# Reading an Antibody Interface, One Change at a Time

The target is a TRAM domain-containing protein from Candidatus Rokubacteria bacterium, and the binder is an antibody Fv, a heavy and a light variable domain.

Target sequence: MGTEAVHREGHVPARAITGRSRRLRALGHRKNLAFRQRLLGTAQEVLVLGTRDRVTGRLTGLTGNYVDVTFDGPDTLIGRLAMVRITAVHAKATDGERMP

Starting antibody, heavy then light: VH: EVQLQESGPSLVKPSQTLSLTCSVTGDSITYNLWSWIRKFPGNKLEYMGYINGEGDTGYHPSLKSRISITRDTSKNQHYLQLSSVTTEDTATYYCANLFKDYWGEGTLVTVSA VL: DIVLTQSPATLSVTPGDSVSLSCRASQSILFALHWYQQKSHESPRLLIKYASTLVSGIPSRFSGSGSGTDFTLSINSVETEDFGMYFCQQDDKKLSTFGGGTKLEIK

Predicted structure:
């Protein structure tokens, strides 16, 4: 995830590239988490993606601002728009609940 | 298993500030939206307000001038303060996560001179 | 501010009776209406989500219907453990509100 290729020009050492990449990923993670937290409790329109999570069996929907939301729902939603309420925001996941 | 527990004084005098703590175990307060609800002696429920993991709050307009909800993520606790109380604020106070149906046991706060 | 009006305020029944409880919203809340039960000395418990979705673990004698402004909770063949308070709650708008409650009591 987020490998090091961007800064290979100019012979930057691999450890230096990894250090900057780690710092940039951490900053992006905090901003992403803060953004997703502001969605908590709101209804979001999502495009339902074509596969279910292998472990949980839940669908994933993609919001217009590119947040992946996992939720329970029937296969008939796949490829369609659905409304989901954001019910929890974790470090690397966003939970939702399908609205009728 | 998630558990919520309200704590604080059971008796508060009029004009003082009511202060309660909700202690949460089994889940992180930073991932969820937490609410305060109170039940009046006549069996009526009132939604008071919420706090999310970033510290953002929302309050019902009838309470907005008197209510404050805050949190301490290191203690996994959130707090209710209600200022300038009157006898009409006598109620059982609950903290809850309404999306997951988690409720504390409730704590009775009596406002009396 | 969305007002939820529950009726009747009190409903006295014999175990085995079937009952319906009403909740009306002051404006459309689509399907964003949830039903709670609160028994004496207990915290509220969610029964029905989004007007008609039965919560896992809740007996099938409970059901919900309605949309928009008019909602109904039905209990088919009331059991002795069903007596207590019933509340509707909406979360369609920014802040949630609760109805005034219906007390279900033994006749």
């Amino acid at each position: 995830m987020g490998t090091e290729a961007v800064h290979r020009e100019g012979h930057v050492p691999a450890r230096a590239i990894t250090g900057r990449s780690r710092r940039l990923r951490a900053l992006g993670h905090r901003k992403n988490l803060a953004f997703r937290q502001r969605l908590l409790g709101t209804a979001q329109e999502v495009l339902v993606l074509g596969t279910r999570d292998r472990v949980t069996g839940r669908l994933t929907g993609l919001t217009g601002n590119y947040v992946d939301v996992t939720f329970d729902g029937p296969d008939t939603l796949i490829g369609r728009l659905a409304m989901v309420r954001i019910t929890a925001v974790h470090a690397k996941a966003t939970d939702g609940e399908r609205m009728p | 298993e998630v558990q919520l527990q309200e704590s604080g004084p059971s008796l508060v005098k009029p004009s003082q500030t009511l202060s309660l703590t909700c202690s949460v175990t089994g889940d992180s307060i930073t991932y969820n939206l937490w609410s305060w609800i109170r039940k009046f002696p006549g069996n009526k429920l009132e939604y008071m307000g919420y706090i999310n993991g970033e510290g953002d709050t929302g309050y019902h307009p009838s309470l907005k001038s008197r209510i404050s909800i805050t949190r301490d993520t290191s203690k996994n606790q959130h707090y209710l303060q209600l200022s300038s109380v009157t006898t009409e604020d006598t109620a059982t106070y609950y903290c809850a996560n309404l999306f997951k149906d988690y409720w504390g046991e409730g704590t009775l706060v009596t406002v009396s001179a | 501010d969305i007002v939820l009006t529950q009726s009747p305020a009190t409903l006295s029944v014999t175990p085995g009776d079937s009952v319906s409880l009403s909740c009306r919203a002051s404006q459309s809340i689509l399907f964003a209406l949830h039903w709670y039960q609160q028994k004496s000395h207990e915290s509220p418990r969610l029964l029905i989500k989004y007007a008609s979705t039965l919560v896992s673990g809740i007996p099938s004698r409970f059901s919900g219907s309605g949309s928009g402004t008019d909602f109904t909770l039905s209990i088919n063949s009331v059991e002795t453990e069903d007596f207590g308070m019933y509340f509707c709650q909406q979360d369609d708008k920014k802040l949630s509100t609760f109805g005034g409650g219906t007390k279900l009591e033994i006749k």

Residues are numbered sequentially along each chain as shown. Everything here is computed, not measured: a structure prediction model builds each complex, and how it scores the interface decides whether a change seems to help or hurt binding.

Where does the antibody sit? The heavy chain covers the target's helix residues A34, Q37 and R38, then L40, G41 and the strand residues T87 to H90. Heavy T30 and G53 offer backbone hydrogen bonds to Q37, heavy L33 rests on L40, and heavy F99 lies against G41, R85 and T87. The light chain covers a more charged patch. Its K49 pairs with the target's E97, its D91 pairs with R85, and its Y50 reaches both, along with M99 and P100. The starting design is the first template; a mutant replaces it only by ranking higher.

## 1. Light position 49

What happens when a long, positive side chain becomes a short, neutral one? The change is light K49->S. In the template, K49 lies along the target's E97 and forms a salt bridge with it.

The mutant ranks far lower, and the template stays. The model cannot settle on a pose, so the contacts of S49 are unknown. A likely reason is charge: serine has none to offer E97.

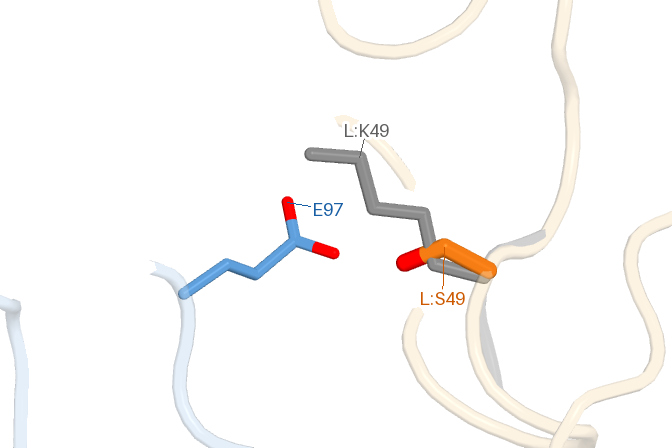
Light K49->S, with the old side chain gray, the new one orange and target residue E97 blue, laid onto the template's pose. Dashes in these pictures mark polar contacts in a single prediction; the discussion ignores those that don't recur across predictions.

## 2. Four heavy-chain positions

Can the heavy chain's centre take more acid? This mutant combines heavy Y31->E + L33->D + N52->E + F99->Y. Y31 shares a backbone hydrogen bond with the target's V89 and rests on V89 and H90. L33 covers L40, the N52 side chain hydrogen-bonds to the backbone of Q37, and F99 lies on G41, R85 and T87.

The combination is predicted to be severely damaging, so the template is unchanged. No trustworthy arrangement emerges, and the four changes cannot be judged separately. One plausible contributor is D33, which would set a negative charge against greasy L40.

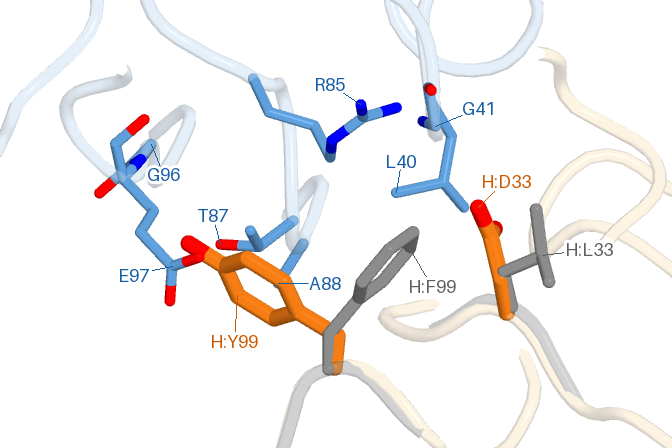
Heavy F99->Y and L33->D on the template's pose, with target residues L40, G41, R85, T87, A88, G96 and E97.

## 3. Heavy positions 31 and 54

Does trimming two larger side chains cost anything? The changes are heavy Y31->N + E54->A. Y31 has the V89 and H90 contacts just described, while E54 sits against the target's A34 and Q37.

Predicted binding is stronger, and this mutant becomes the template. N31 keeps the backbone hydrogen bond and its contact with V89 but leaves H90; A54 now rests on Q37 and R38. These modest shifts do not clearly explain the gain, and the pair cannot be split.

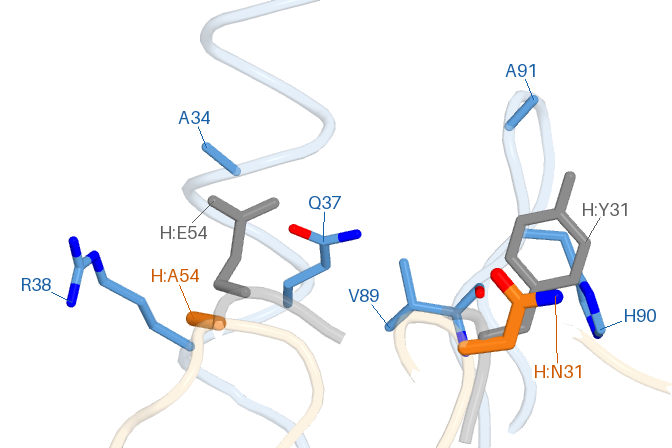
Heavy Y31->N and E54->A beside target residues A34, Q37, R38, V89, H90 and A91.

## 4. Heavy position 33, a close relative

How much does the exact shape of a nonpolar side chain matter here? The change is heavy L33->M, at the residue that covers the target's L40.

It is predicted to be neutral, so the template keeps its leucine. M33 still covers L40. That fits simple chemistry: methionine and leucine are both nonpolar and similar in size.

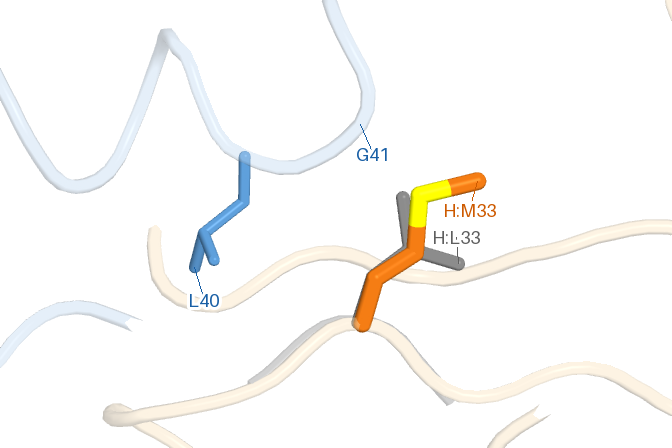
Heavy L33->M near target residues L40 and G41.

## 5. Heavy position 53

What if a residue with no side chain gains a bulky one? The change is heavy G53->L. G53 lies close to the target, lightly touching Q37 and L40.

The mutant ranks far lower and is set aside. The model gives no dependable placement for L53. The probable problem is size: leucine needs room where glycine needs almost none.

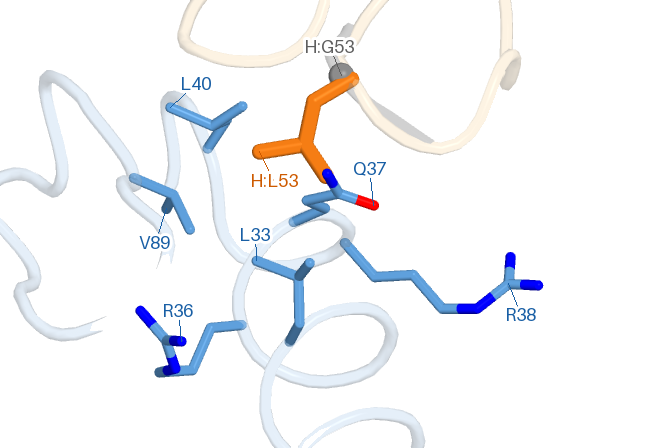
Heavy G53->L on the template's pose, with target residues L33, R36, Q37, R38, L40 and V89.

## 6. Four light-chain positions

Can the light chain be rearranged around the target's R85? The changes are light F31->K + A32->D + D92->Y + K94->L. F31 rests on P100, D92 only grazes R85, and A32 and K94 have no lasting contact with the target.

The set is predicted to be beneficial, and all four changes enter the template. D32 forms a salt bridge with R85 and L94 settles on G41, while K31 and Y92 find no stable partner. The new pairing of opposite charges may help, but nothing here isolates it.

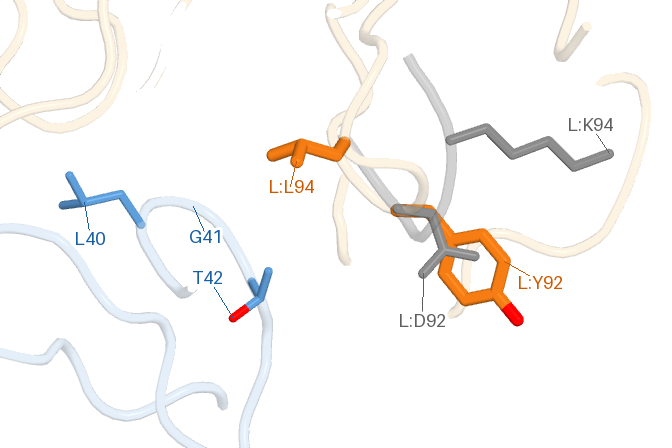
Light K94->L and D92->Y near target residues L40, G41 and T42, with the old binder laid onto the new pose.

## 7. Both chains, four small edits

Do conservative-looking changes add up to a conservative result? The mutant carries heavy N32->Q + G53->P + D56->E and light Y50->F. N32 skims L40, T87 and A88; G53 skims Q37 and L40; D56 skims R38. Y50 does more, hydrogen-bonding to R85 and E97 and resting on E97, M99 and P100.

A large predicted loss follows, and the template stands. The pose is too uncertain to read new contacts. Phenylalanine lacks tyrosine's hydroxyl, so lost hydrogen bonds at light 50 may contribute, though the blame cannot be assigned.

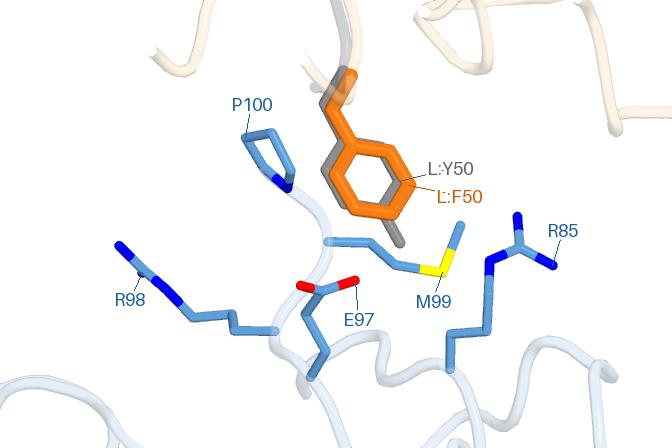
Light Y50->F on the template's pose, with target residues R85, E97, R98, M99 and P100.

## 8. Heavy positions 31 and 32

Will two small polar residues do the work of two asparagines? The changes are heavy N31->T + N32->S. N31 shares the backbone hydrogen bond with V89 and rests on it, and N32 lightly meets L40, T87 and A88.

Predicted binding is weaker, so both asparagines remain. Yet T31 keeps the V89 contacts and even reaches H90, and S32 touches the same three residues as before. The contacts do not explain the loss.

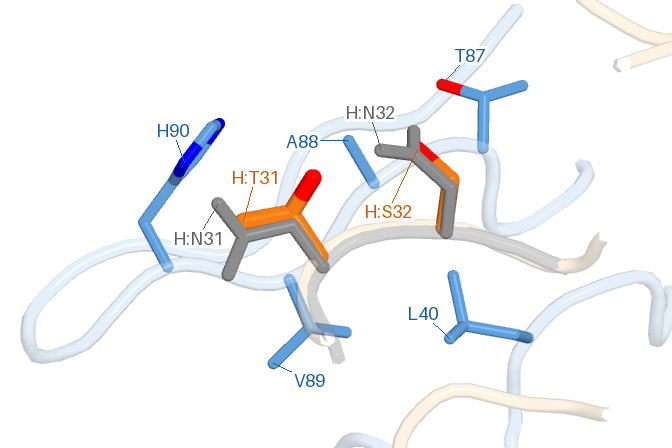
Heavy N31->T and N32->S beside target residues L40, T87, A88, V89 and H90.

## 9. Heavy positions 33 and 54

Could an aromatic ring with a hydroxyl replace the leucine over L40? This mutant joins heavy L33->Y + A54->S. L33 covers L40, and A54 rests on Q37 and R38.

It is predicted to be strongly deleterious, and the template holds. The new contacts cannot be read with confidence. Tyrosine is larger and more polar than leucine, which may suit this spot poorly, but the serine change comes along with it.

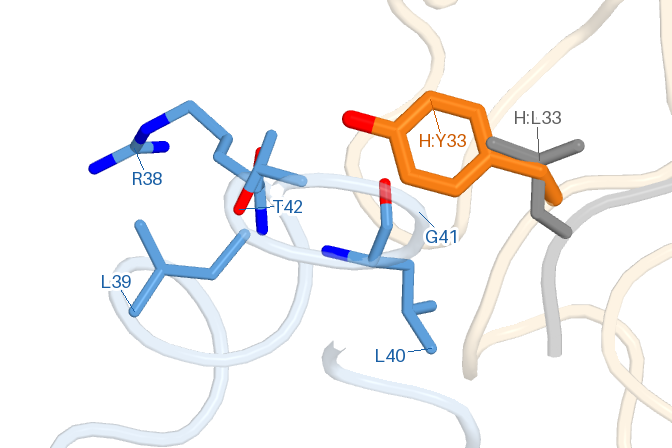
Heavy L33->Y on the template's pose, with target residues R38, L39, L40, G41 and T42.

## 10. Charge swaps around R85 and E97

What if the charged light-chain residues are reshuffled? The changes are heavy T30->N and light D32->N + K49->N + Y50->R. T30 gives a backbone hydrogen bond to Q37, D32 pairs with R85, K49 pairs with E97, and Y50 bridges both while covering M99 and P100.

The mutant ranks lower, and none of its changes is kept. N30 keeps its backbone bond, N49 hydrogen-bonds to E97, and R50 pairs with E97 but sits near R85, a like charge. N32 merely grazes M99. Elsewhere, light D91 loses its salt bridge with R85. Weaker charge matching around R85 is a reasonable inference for the group.

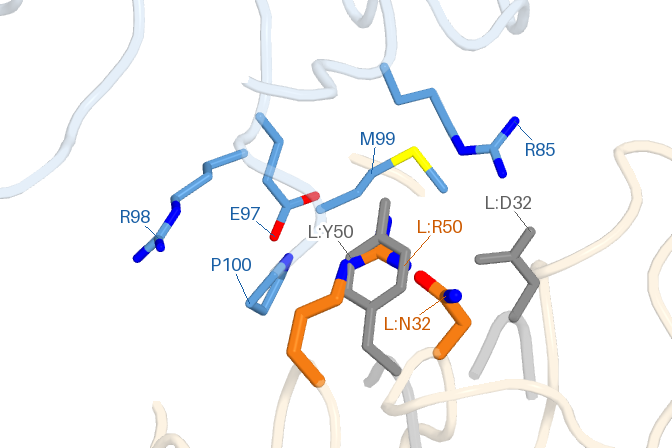
Light Y50->R and D32->N near target residues R85, E97, R98, M99 and P100.

## 11. Heavy position 32, alone

What does a large aromatic ring do where a polar side chain only skims the surface? The change is heavy N32->F, and N32 has just light contact with L40, T87 and A88.

It brings a predicted gain, and F32 joins the template. The ring now rests firmly on A88, and light D91 also gains contact with R85. Since this change stands alone, the gain belongs to it; a nonpolar ring probably suits nonpolar A88 better than asparagine does.

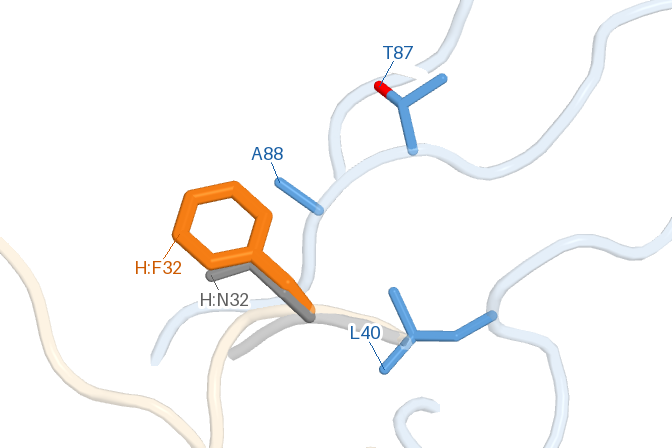
Heavy N32->F beside target residues L40, T87 and A88.

## 12. Heavy position 33, with a charge

Can the residue over L40 be long and positive? The change is heavy L33->R, replacing the leucine that covers L40.

Predicted binding is much weaker, and leucine stays. R33 still lies on L40, but the whole pose shifts: light D91 loses its salt bridge and packing with R85, and light L94 leaves G41. A charge placed against a nonpolar residue is the likely culprit.

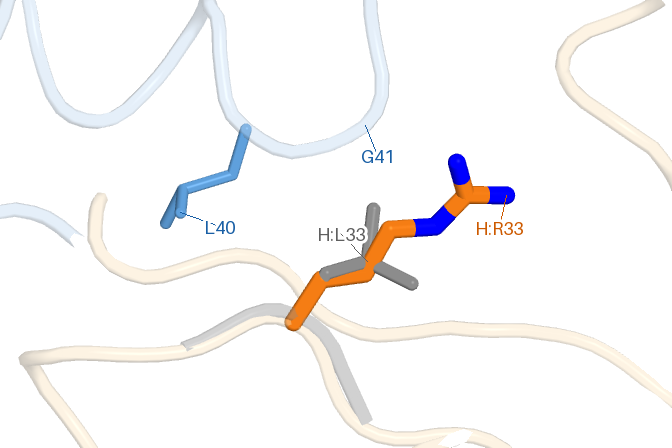
Heavy L33->R near target residues L40 and G41.

## 13. Heavy position 30, alone

Is more contact always better? The change is heavy T30->Y, at a residue whose backbone hydrogen-bonds to Q37.

The mutant ranks lower, so T30 remains in the template. Y30 keeps that hydrogen bond and adds packing on the target's L33 and Q37. The listed contacts improve while the prediction worsens, and they do not say why.

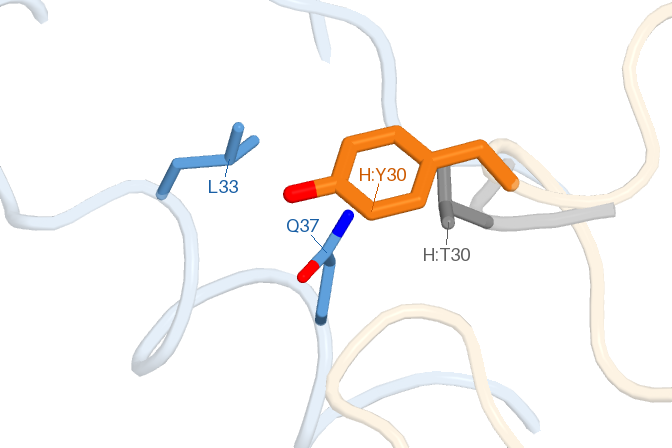
Heavy T30->Y beside target residues L33 and Q37.

## 14. Three heavy changes and a lost acid

What if the ring at 32 becomes branched, its neighbour becomes a ring, and an acid disappears? The changes are heavy F32->I + L33->F + A54->Q and light D91->A. F32 rests on A88, L33 covers L40, and A54 lightly touches A34, Q37 and R38. D91 holds R85 through a backbone hydrogen bond, packing and a salt bridge.

The combination is predicted to be highly damaging and leaves the template alone. Its pose is unreliable. Alanine cannot form the salt bridge to R85, which may matter, but three other changes share the result.

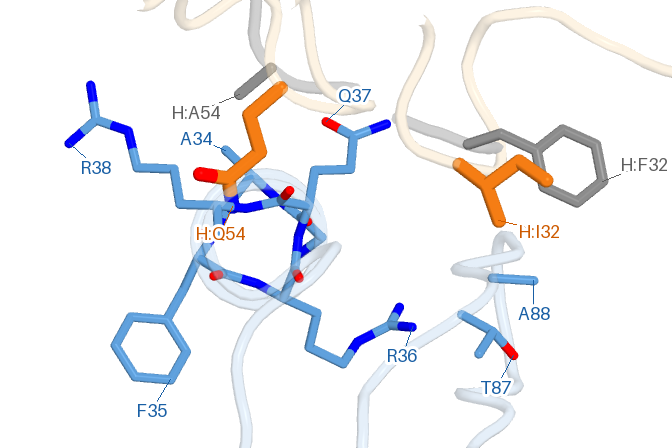
Heavy A54->Q and F32->I on the template's pose, with target residues L33, A34, F35, R36, Q37, R38, T87 and A88.

## 15. Nonpolar bulk on both chains

Can broad nonpolar contact stand in for charge and hydrogen bonds? The changes are heavy F32->L + L33->F and light D32->F + Y50->W. The heavy pair covers A88 and L40; light D32 pairs with R85, and Y50 hydrogen-bonds to R85 and E97 while covering E97, M99 and P100.

The mutant ranks far lower, and the template survives. Contact is plentiful: heavy L32 still meets A88, heavy F33 meets L40, light F32 covers A43, R85 and M99, and W50 covers R85, M99 and P100. Heavy K100 even gains T87. Missing are the D32 salt bridge and the Y50 hydrogen bonds, a plausible but unisolated cause.

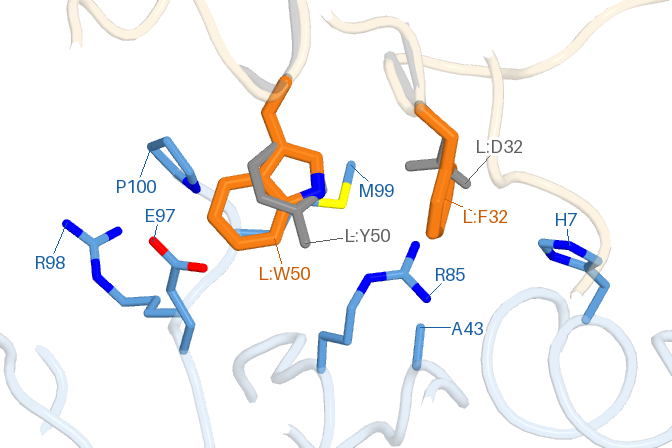
Light Y50->W and D32->F near target residues H7, A43, R85, E97, R98, M99 and P100, with the old binder laid onto the new pose.

## What this target wants from a binder

The best design is the template left standing after heavy N32->F. It differs from the start by heavy Y31->N, N32->F and E54->A, and light F31->K, A32->D, D92->Y and K94->L. It is predicted to rank far above the start, with a confidently modelled interface.

Final design, heavy then light: VH: EVQLQESGPSLVKPSQTLSLTCSVTGDSITNFLWSWIRKFPGNKLEYMGYINGAGDTGYHPSLKSRISITRDTSKNQHYLQLSSVTTEDTATYYCANLFKDYWGEGTLVTVSA VL: DIVLTQSPATLSVTPGDSVSLSCRASQSILKDLHWYQQKSHESPRLLIKYASTLVSGIPSRFSGSGSGTDFTLSINSVETEDFGMYFCQQDYKLLSTFGGGTKLEIK

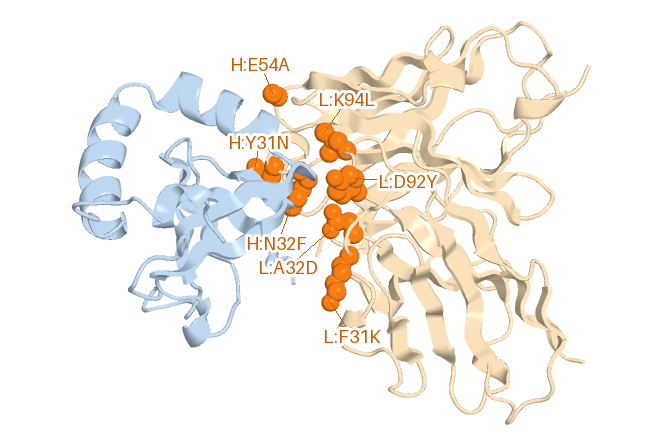
The whole final complex, with the target pale blue, the binder pale orange and the side chains that differ from the start as orange spheres.

What do the predictions favor? On the heavy chain, they favor a flexible nonpolar side chain at 33 over the target's L40: leucine and methionine rank alike, while arginine alone is very costly. Aspartate, tyrosine and phenylalanine appear there only in losing combinations. At 32, phenylalanine over A88 is a clear gain over asparagine; isoleucine and leucine remain unresolved. Glycine is favored at 53, where leucine alone brings a large loss, and threonine is favored over tyrosine at 30. Asparagine at 31 and alanine at 54 arrive together, so their separate worth is unknown.

On the light chain, the predictions favor matched charges. Lysine at 49 faces E97, and losing it to serine is very costly. Acids at 32 and 91 face R85, and tyrosine at 50 hydrogen-bonds to both R85 and E97. Replacements at 32, 50 and 91 lose only in company, so the case for these three is suggestive. Leucine at 94, resting on G41, also arrives in a group.

What is best avoided, then? The predictions warn against charge over L40, bulk at heavy 53 and loss of the lysine facing E97. They also show that added contact is no guarantee of a better rank.